A site that sets exposed leucines and aromatic rings beside charged side chains and open backbone groups poses a mixed chemical problem: a binder must cover the greasy surface without leaving buried polar atoms unpaired. The site considered here belongs to an antibiotic biosynthesis monooxygenase from Acinetobacter, and the binder is a helical miniprotein of 79 residues. All complexes are modeled, and all outcomes are predicted from them rather than measured.

Target sequence: MFIAIYRFKIHVGMEADFIRAWKVRTEGIYLLLGSLGSRLHKETKTDDYIGYAQWPTQEIWENTQFNLLNSDTYPDYKKAGEMMKKTIKHSETILELEVEADYLHKFPFAFI

Starting binder: QKLLYKFDSAEEVKERIAQAMYLYGERKFDENPGASLDEVADEAVKYVKRVTGQDFSDATLRELFRKFFAKAEEIRAQQ

Folding the sequences together gives this model.
């Protein structure tokens, strides 16, 4: 399992708009692009946000066609992408990781 | 480029749809705390059908949403 970690620096006062747009965009990434899930974090000692994303492999993450979410076919995701771009002052992939051992408590789909 | 948007089984597709409807529901309740679960369920069903083009019935998707959302809220309340 591959993990990508992102740093987001957000324009002052646009944090709520960023978070809302990130949620919508992330739903599209999960539904359409094969992501295994994501989490957004507020870094406790800075103004920055840290994104965590799980993918089946690094190759799938590198080869994902994120352009699909910017098309007129998916107006909700296109709008969210535009809002993210507007709210983000700077973004960077800061870590690319392979899971070596996994002791996290998983959200159980078995309850469905 | 390859996209991983095709899944191996109908069960896997249902699980991803259920999780996506749950995330949609959380976002909608954040926007409108007074919304009813039934209203949000109807919206969530329309959302995932529009996006995925999946041929599951509305009744199937509403039941998946209600079961998943109710269980997730139960787990959250125990924290």
């Amino acid at each position: 399992m591959f993990i990508a970690i992102y740093r987001f620096k957000i324009h002052v006062g646009m944090e709520a708009d960023f978070i809302r747009a990130w949620k919508v965009r992330t739903e599209g990434i999960y539904l359409l692009l094969g992501s295994l899930g994501s989490r957004l974090h507020k870094e406790t000692k800075t103004d920055d946000y840290i994104g965590y994303a799980q993918w089946p492999t690094q190759e799938i993450w590198e080869n994902t066609q994120f352009n699909l979410l910017n098309s007129d076919t998916y107006p909700d995701y296109k709008k969210a992408g535009e809002m993210m771009k507007k709210t983000i002052k700077h973004s960077e992939t800061i870590l690319e990781l392979e899971v070596e051992a996994d002791y996290l408590h998983k959200f159980p789909f078995a309850f469905i | 480029q390859k996209l991983l948007y095709k899944f191996d089984s109908a069960e896997e597709v249902k699980e991803r749809i259920a999780q996506a409807m749950y995330l949609y529901g959380e976002r909608k309740f954040d926007e409108n705390p007074g919304a009813s679960l039934d209203e949000v369920a109807d919206e969530a069903v329309k959302y995932v059908k529009r996006v995925t083009g999946q041929d599951f019935s509305d009744a199937t998707l509403r039941e998946l949403f209600r079961k998943f959302f109710a269980k997730a809220e139960e787990i959250r309340a125990q924290q």

Each design edits the running best, initially the starting binder. Edited residues always belong to the binder, and the residues they touch belong to the target.

The first design, Lys2→Glu + Tyr5→Trp, alters the N-terminal loop, where Lys2 has no stable partner and Tyr5 grazes target Leu32, Leu33 and Gly34. It comes out behind in the prediction. Trp5 rests against all three and forms a backbone hydrogen bond with Leu32, while Glu2 brushes Tyr74. These added contacts do not explain the loss.

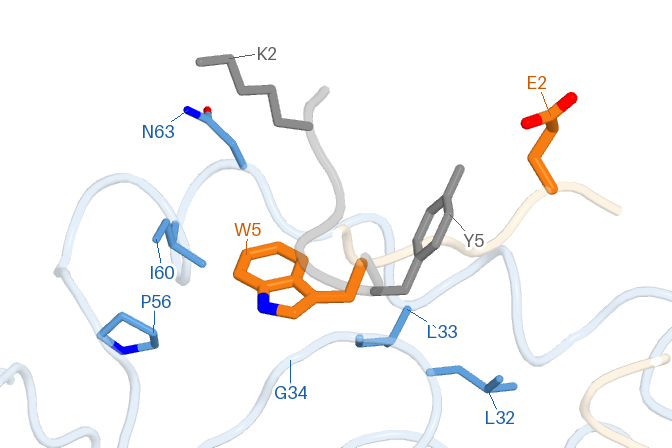
Tyr5→Trp and Lys2→Glu near target Leu32, Leu33 and Gly34, with old side chains gray, new ones orange and target residues blue. The close-ups each come from a single predicted structure, whose polar contacts are dashed; the text follows the consensus of the predictions, so the two can differ.

Tyr5→Arg + Arg27→Asp + Asp30→Ser changes the same tyrosine and two helix 1 residues that form salt bridges, Arg27 with target Glu27 and Asp30 with Lys23. Predicted affinity is far lower, and no reliable complex emerges. Removing both bridges and facing Glu27 with another acid is a plausible cause.

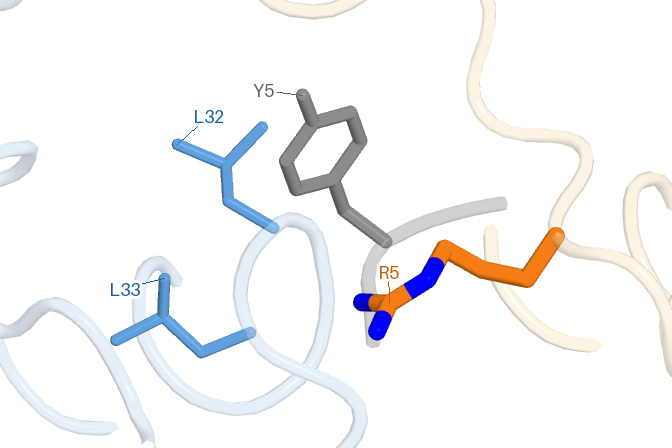
Tyr5→Arg, laid onto the earlier pose, beside target Leu32 and Leu33.

In Phe7→Met + Arg16→Thr, the original loop phenylalanine skims target Tyr30 and Leu31, while Arg16 on helix 1 hydrogen-bonds to the backbone of Tyr30 and Ser35. The pair is predicted to impair binding. The binder's placement becomes uncertain, perhaps because threonine cannot reach those backbone groups.

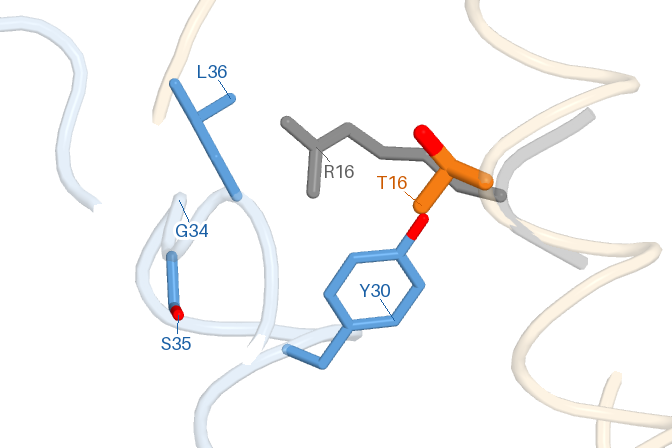
Arg16→Thr near target Tyr30, Gly34 and Ser35.

Arg16→Trp + Tyr47→Asn replaces that arginine along with a helix 2 tyrosine that hydrogen-bonds to target Glu27 and Tyr77 and leans on Leu31. The prediction puts it behind, without a dependable pose. Tryptophan probably cannot reproduce arginine's multiple hydrogen bonds, and asparagine offers little to cover a leucine.

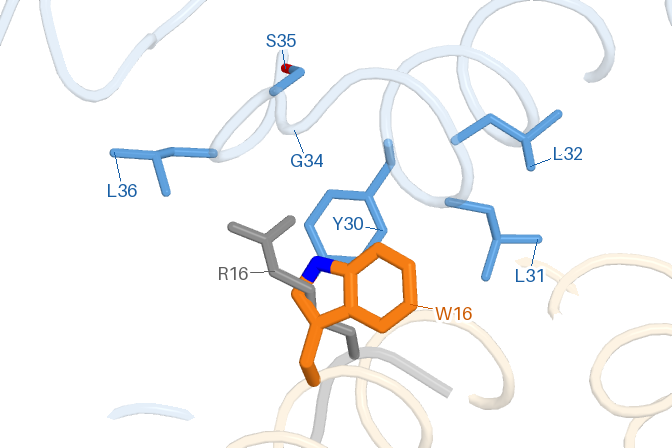
Arg16→Trp near target Tyr30, Leu31 and Ser35.

Leu4→Ala + Tyr47→Thr + Ala72→Met edits the same tyrosine, a loop leucine lightly touching target Leu32 and Leu33, and a helix 3 alanine set against Phe107. Predicted affinity falls sharply. No trustworthy pose remains, so lost hydrophobic cover at positions 4 and 47 is only a possible explanation.

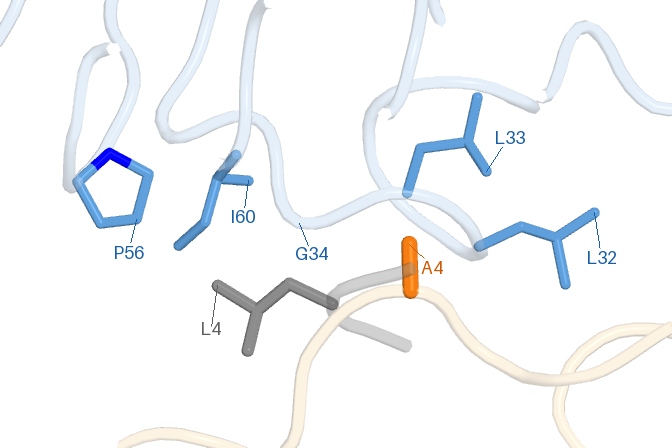
Leu4→Ala near target Leu32, Leu33 and Ile60.

Glu31→Tyr + Leu64→Arg involves little existing contact: Glu31 on helix 1 just reaches target Arg20, and Leu64 on helix 3 has no regular partner. The design is predicted to impair binding and cannot be placed with confidence. Losing an acid near Arg20 may matter, or the new arginine may disturb the binder's fold.

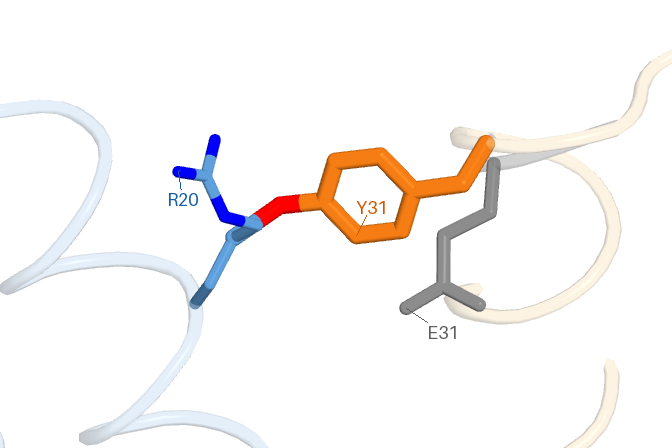
Glu31→Tyr beside target Arg20.

Phe7→Tyr + Phe68→Gln adds a hydroxyl to the ring near target Tyr30 and Leu31 and removes a helix 3 ring lying against Phe107 and Ile112. It comes out ahead in the prediction and becomes the running best. Tyr7 grazes Gly34 as well, and Gln68 makes no lasting contact. The pose shifts, bringing binder Tyr5 onto target Ile60 and binder Leu23 onto Tyr30, while helix 3 loses contacts. This reseating may explain the gain, though neither edit is isolated.

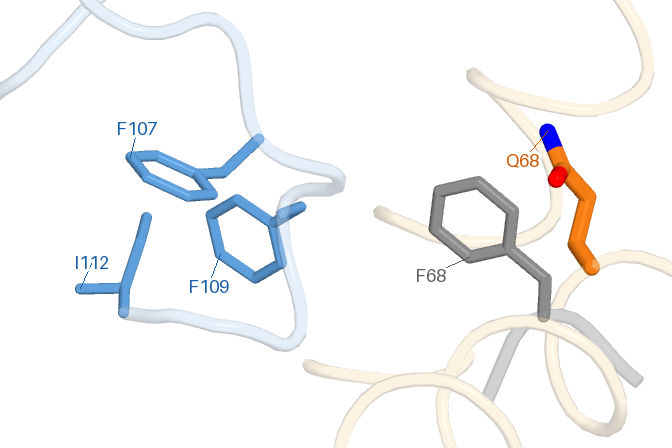
Phe68→Gln near target Phe107, Phe109 and Ile112.

Tyr22→Phe + Leu23→Val + Tyr24→Asn rewrites a stretch of helix 1 where Tyr22 has no steady partner, Leu23 meets target Tyr30 and Tyr24 brushes Glu27. Predicted binding is much weaker, with no well-defined complex. Valine and asparagine both favor helices less than the residues they replace, which may compound their shorter reach.

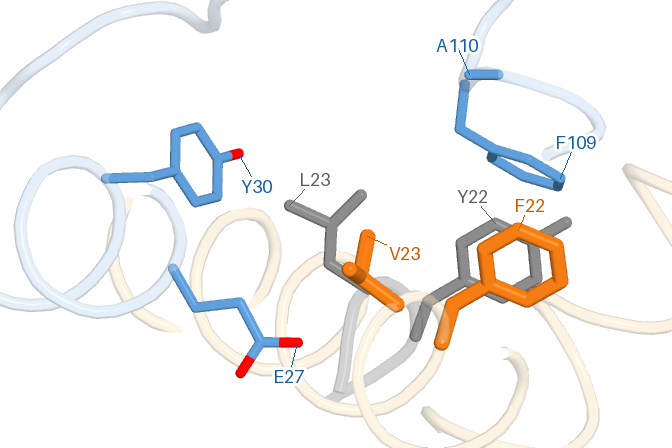
Leu23→Val and Tyr22→Phe near target Glu27, Tyr30 and Phe109.

Leu3→Phe + Leu4→Pro returns to the loop, where Leu3 grazes target Leu32 and Leu4 lies against Leu31 and Leu32. Predicted affinity is far higher, and both edits are carried forward. Phe3 covers Leu32, Pro4 fits against Leu32, Leu33 and Leu68, and binder Tyr7 settles onto Leu31. Proline restricts the backbone and may hold the loop in a shape that suits this leucine patch.

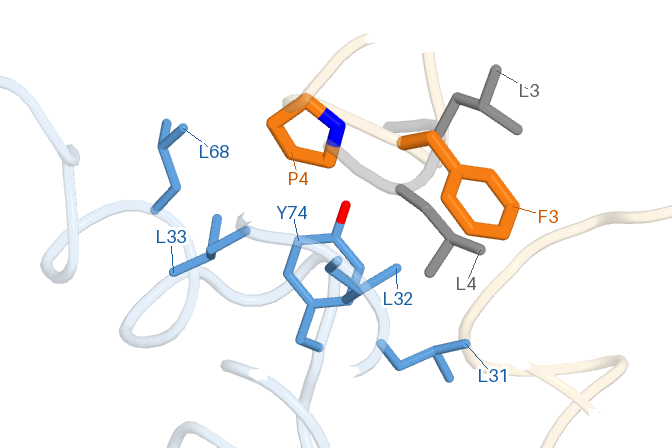
Leu4→Pro and Leu3→Phe near target Leu31, Leu32, Leu33 and Leu68, with the old binder laid onto the new pose.

Tyr7→Phe + Ile17→Val edits a tyrosine that now hydrogen-bonds to the backbone of target Tyr30, Leu31 and Gly34, and a helix 1 isoleucine at the edge of Leu31. The design falls far behind in the prediction. Phe7 keeps only its packing against Gly34, while Val17 still skims Leu31, making the missing hydroxyl the likelier cause.

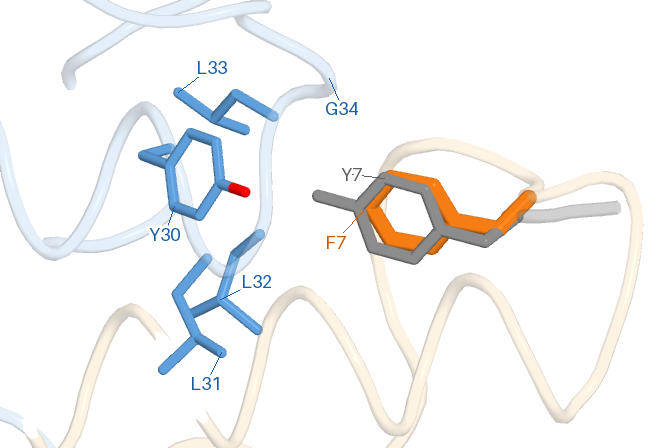
Tyr7→Phe beside target Tyr30, Leu31 and Gly34.

In Tyr5→Met + Arg16→Asp + Val51→Met, the outgoing Tyr5 covers target Leu33, Gly34 and Ile60, Arg16 holds the backbone of Tyr30 and Ser35, and Val51 on helix 2 lightly meets Leu31, Leu32 and Tyr74. The combination is predicted to impair binding severely and yields no reliable pose. An aspartate facing backbone carbonyls is a likely liability, although the other edits may contribute.

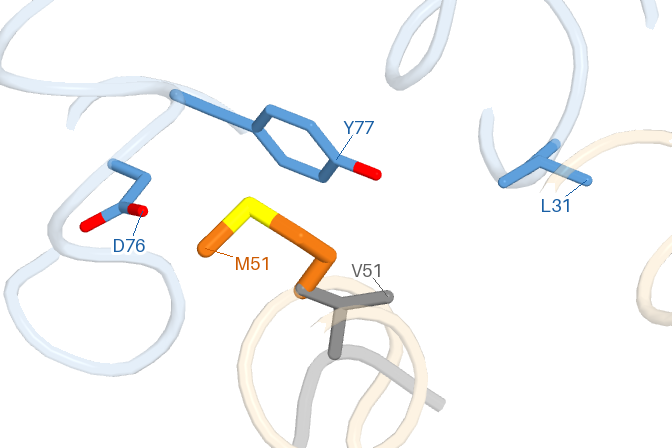
Val51→Met near target Leu31, Asp76 and Tyr77.

Gln1→Arg + Tyr7→Phe + Tyr24→His changes the backbone-binding tyrosine and two residues in faint contact, Gln1 with target Tyr74 and Tyr24 with Glu27. Predicted affinity is lower. His24 gains a hydrogen bond to Glu27, but Arg1 finds no partner and Phe7 only grazes Leu31 and Gly34. This second loss with Phe7 strengthens the case for the hydroxyl.

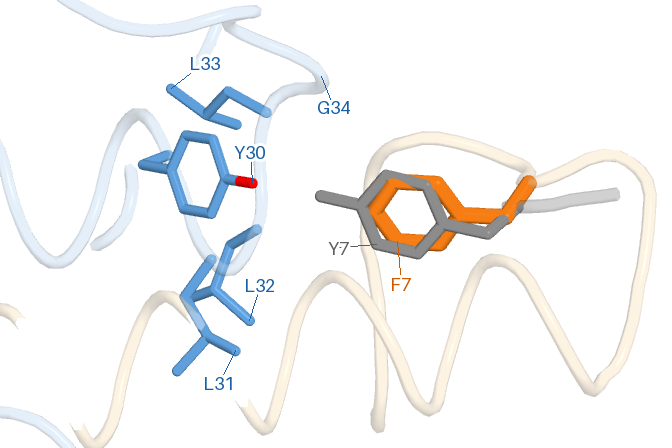
Tyr7→Phe along the target segment from Tyr30 to Gly34.

Phe3→Leu + Pro4→Leu + Leu23→Met restores the original loop residues over target Leu32 and Leu33 and replaces a leucine that now only brushes Glu27. It comes out far behind in the prediction. Met23 spreads across Thr26, Glu27 and Tyr30, but Leu4 misses Leu33 and binder Tyr7 loses its packing against Leu31. The loop reversal appears to outweigh anything methionine adds.

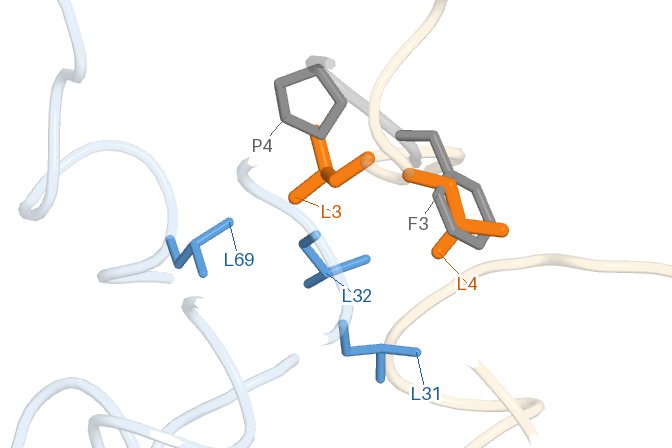
Pro4→Leu and Phe3→Leu near target Leu31, Leu32 and Leu69, with the old binder laid onto the new pose.

Leu23→Met + Tyr47→Trp + Ile75→Ala replaces two residues in marginal contact with target Glu27 and a helix 3 isoleucine resting on Phe107. It is predicted to improve binding and becomes the running best. Met23 again spans Thr26, Glu27 and Tyr30, Trp47 covers Glu27, Leu31 and Tyr74, and Ala75 still meets Phe107. Broader packing along the target helix probably helps, but the credit cannot be divided.

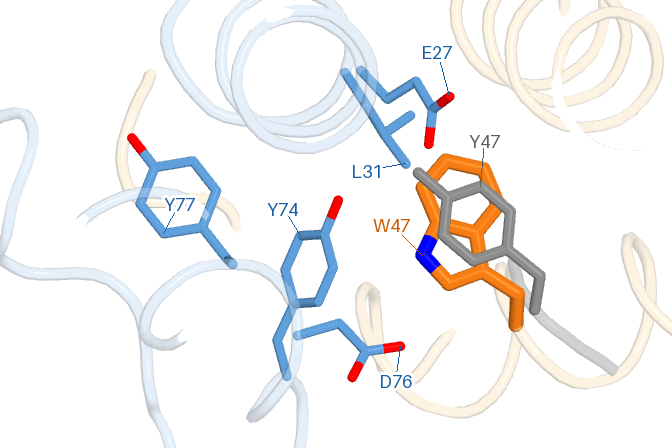
Tyr47→Trp near target Glu27, Leu31 and Tyr74.

Glu15→Gly + Glu74→Ala removes acids from helices 1 and 3, neither in steady contact with the target. Predicted affinity is essentially unchanged, and the edits are not kept. The replacements also lack partners, suggesting that these positions contribute little.

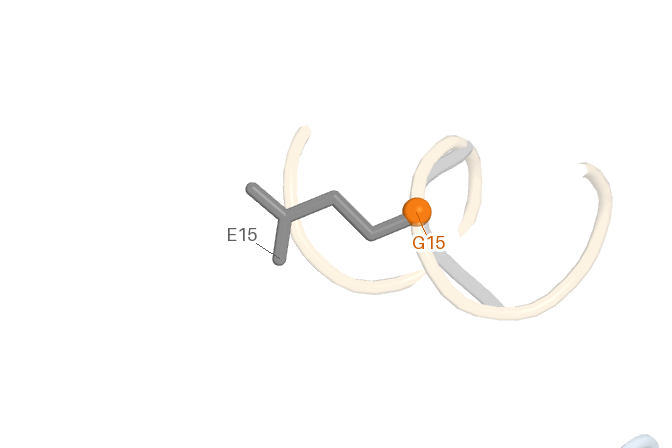
Glu15→Gly, with no target residue close enough to be drawn.

Tyr5→Arg + Arg27→Gln exchanges the ring over target Leu33, Gly34 and Ile60 and an arginine that lies along Lys23 and Val24, paired with Glu27 but close to the like charge of Arg20. The prediction places it far behind. Gln27 has a hydrogen bond in place of the salt bridge, Arg5 holds only Gly34, and the pose shifts, costing binder Pro4 and Tyr7 some contacts. Both the loosened loop and the lost charge pair may be responsible.

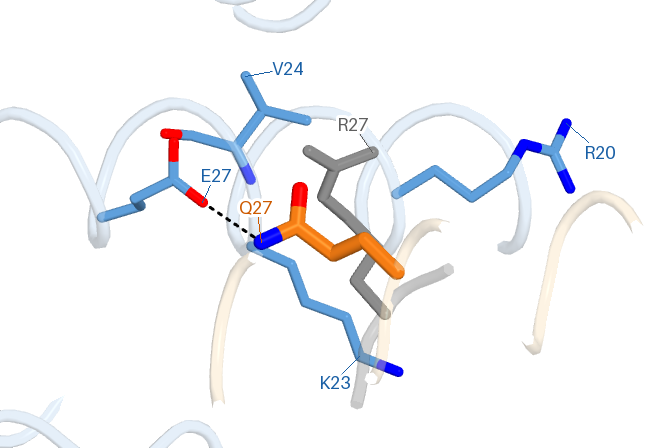
Arg27→Gln among target Arg20, Lys23, Val24 and Glu27.

Ile17→Val + Arg27→Trp changes the same arginine and the isoleucine bordering target Leu31. Predicted affinity is much lower. Trp27 rests on Val24 and Glu27 and hydrogen-bonds to the latter, but cannot form a salt bridge. That loss is a reasonable explanation, although Val17, despite its unchanged contact, has now accompanied two large setbacks.

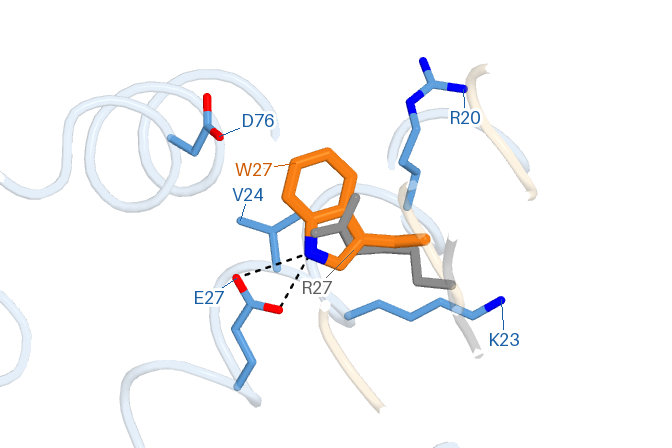
Arg27→Trp among target Arg20, Lys23, Val24 and Glu27.

The best design overall carries Leu3→Phe + Leu4→Pro + Phe7→Tyr + Leu23→Met + Tyr47→Trp + Phe68→Gln + Ile75→Ala. Its interface is modeled with confidence, and its predicted affinity is far higher than that of the starting binder.

Final binder: QKFPYKYDSAEEVKERIAQAMYMYGERKFDENPGASLDEVADEAVKWVKRVTGQDFSDATLRELFRKQFAKAEEARAQQ

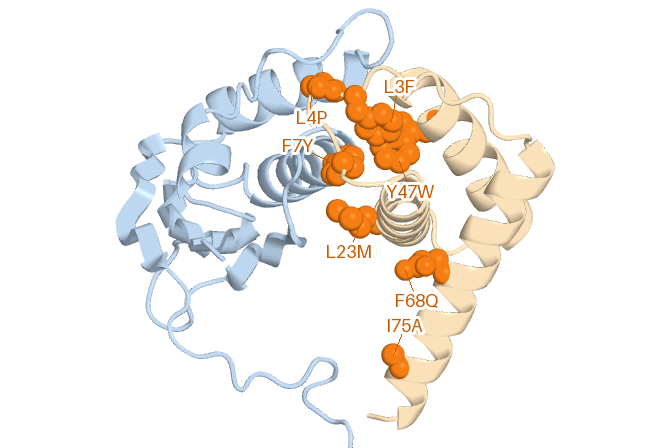
The final complex, with the target pale blue, the binder pale orange and side chains that differ from the start as orange spheres.

The predictions favor a binder that covers target Leu31, Leu32 and Leu33 while hydrogen-bonding to the neighboring backbone. In the binder's loop, this means a hydrophobic and rigid pair such as Phe3 and Pro4, a tyrosine at position 5 reaching target Ile60, and a hydroxyl-bearing ring at position 7. Binder Arg16 supplies a long hydrogen-bond donor for the same backbone segment. Along the target helix, the favored arrangement combines broad nonpolar surfaces, from binder Met23 and Trp47, with complementary charges: binder Arg27, Asp30 and Glu31 face target Glu27, Lys23 and Arg20, respectively. Bulky side chains at binder positions 68 and 75 appear dispensable.

Because the edits come in groups, these preferences remain inferences. The predictions disfavor designs that remove the Tyr7 hydroxyl, replace Tyr5, Arg16 or Arg27, return positions 3 and 4 to leucine, or shorten the side chains at 17, 23 or 47, and added contacts elsewhere do not reliably make up for such changes.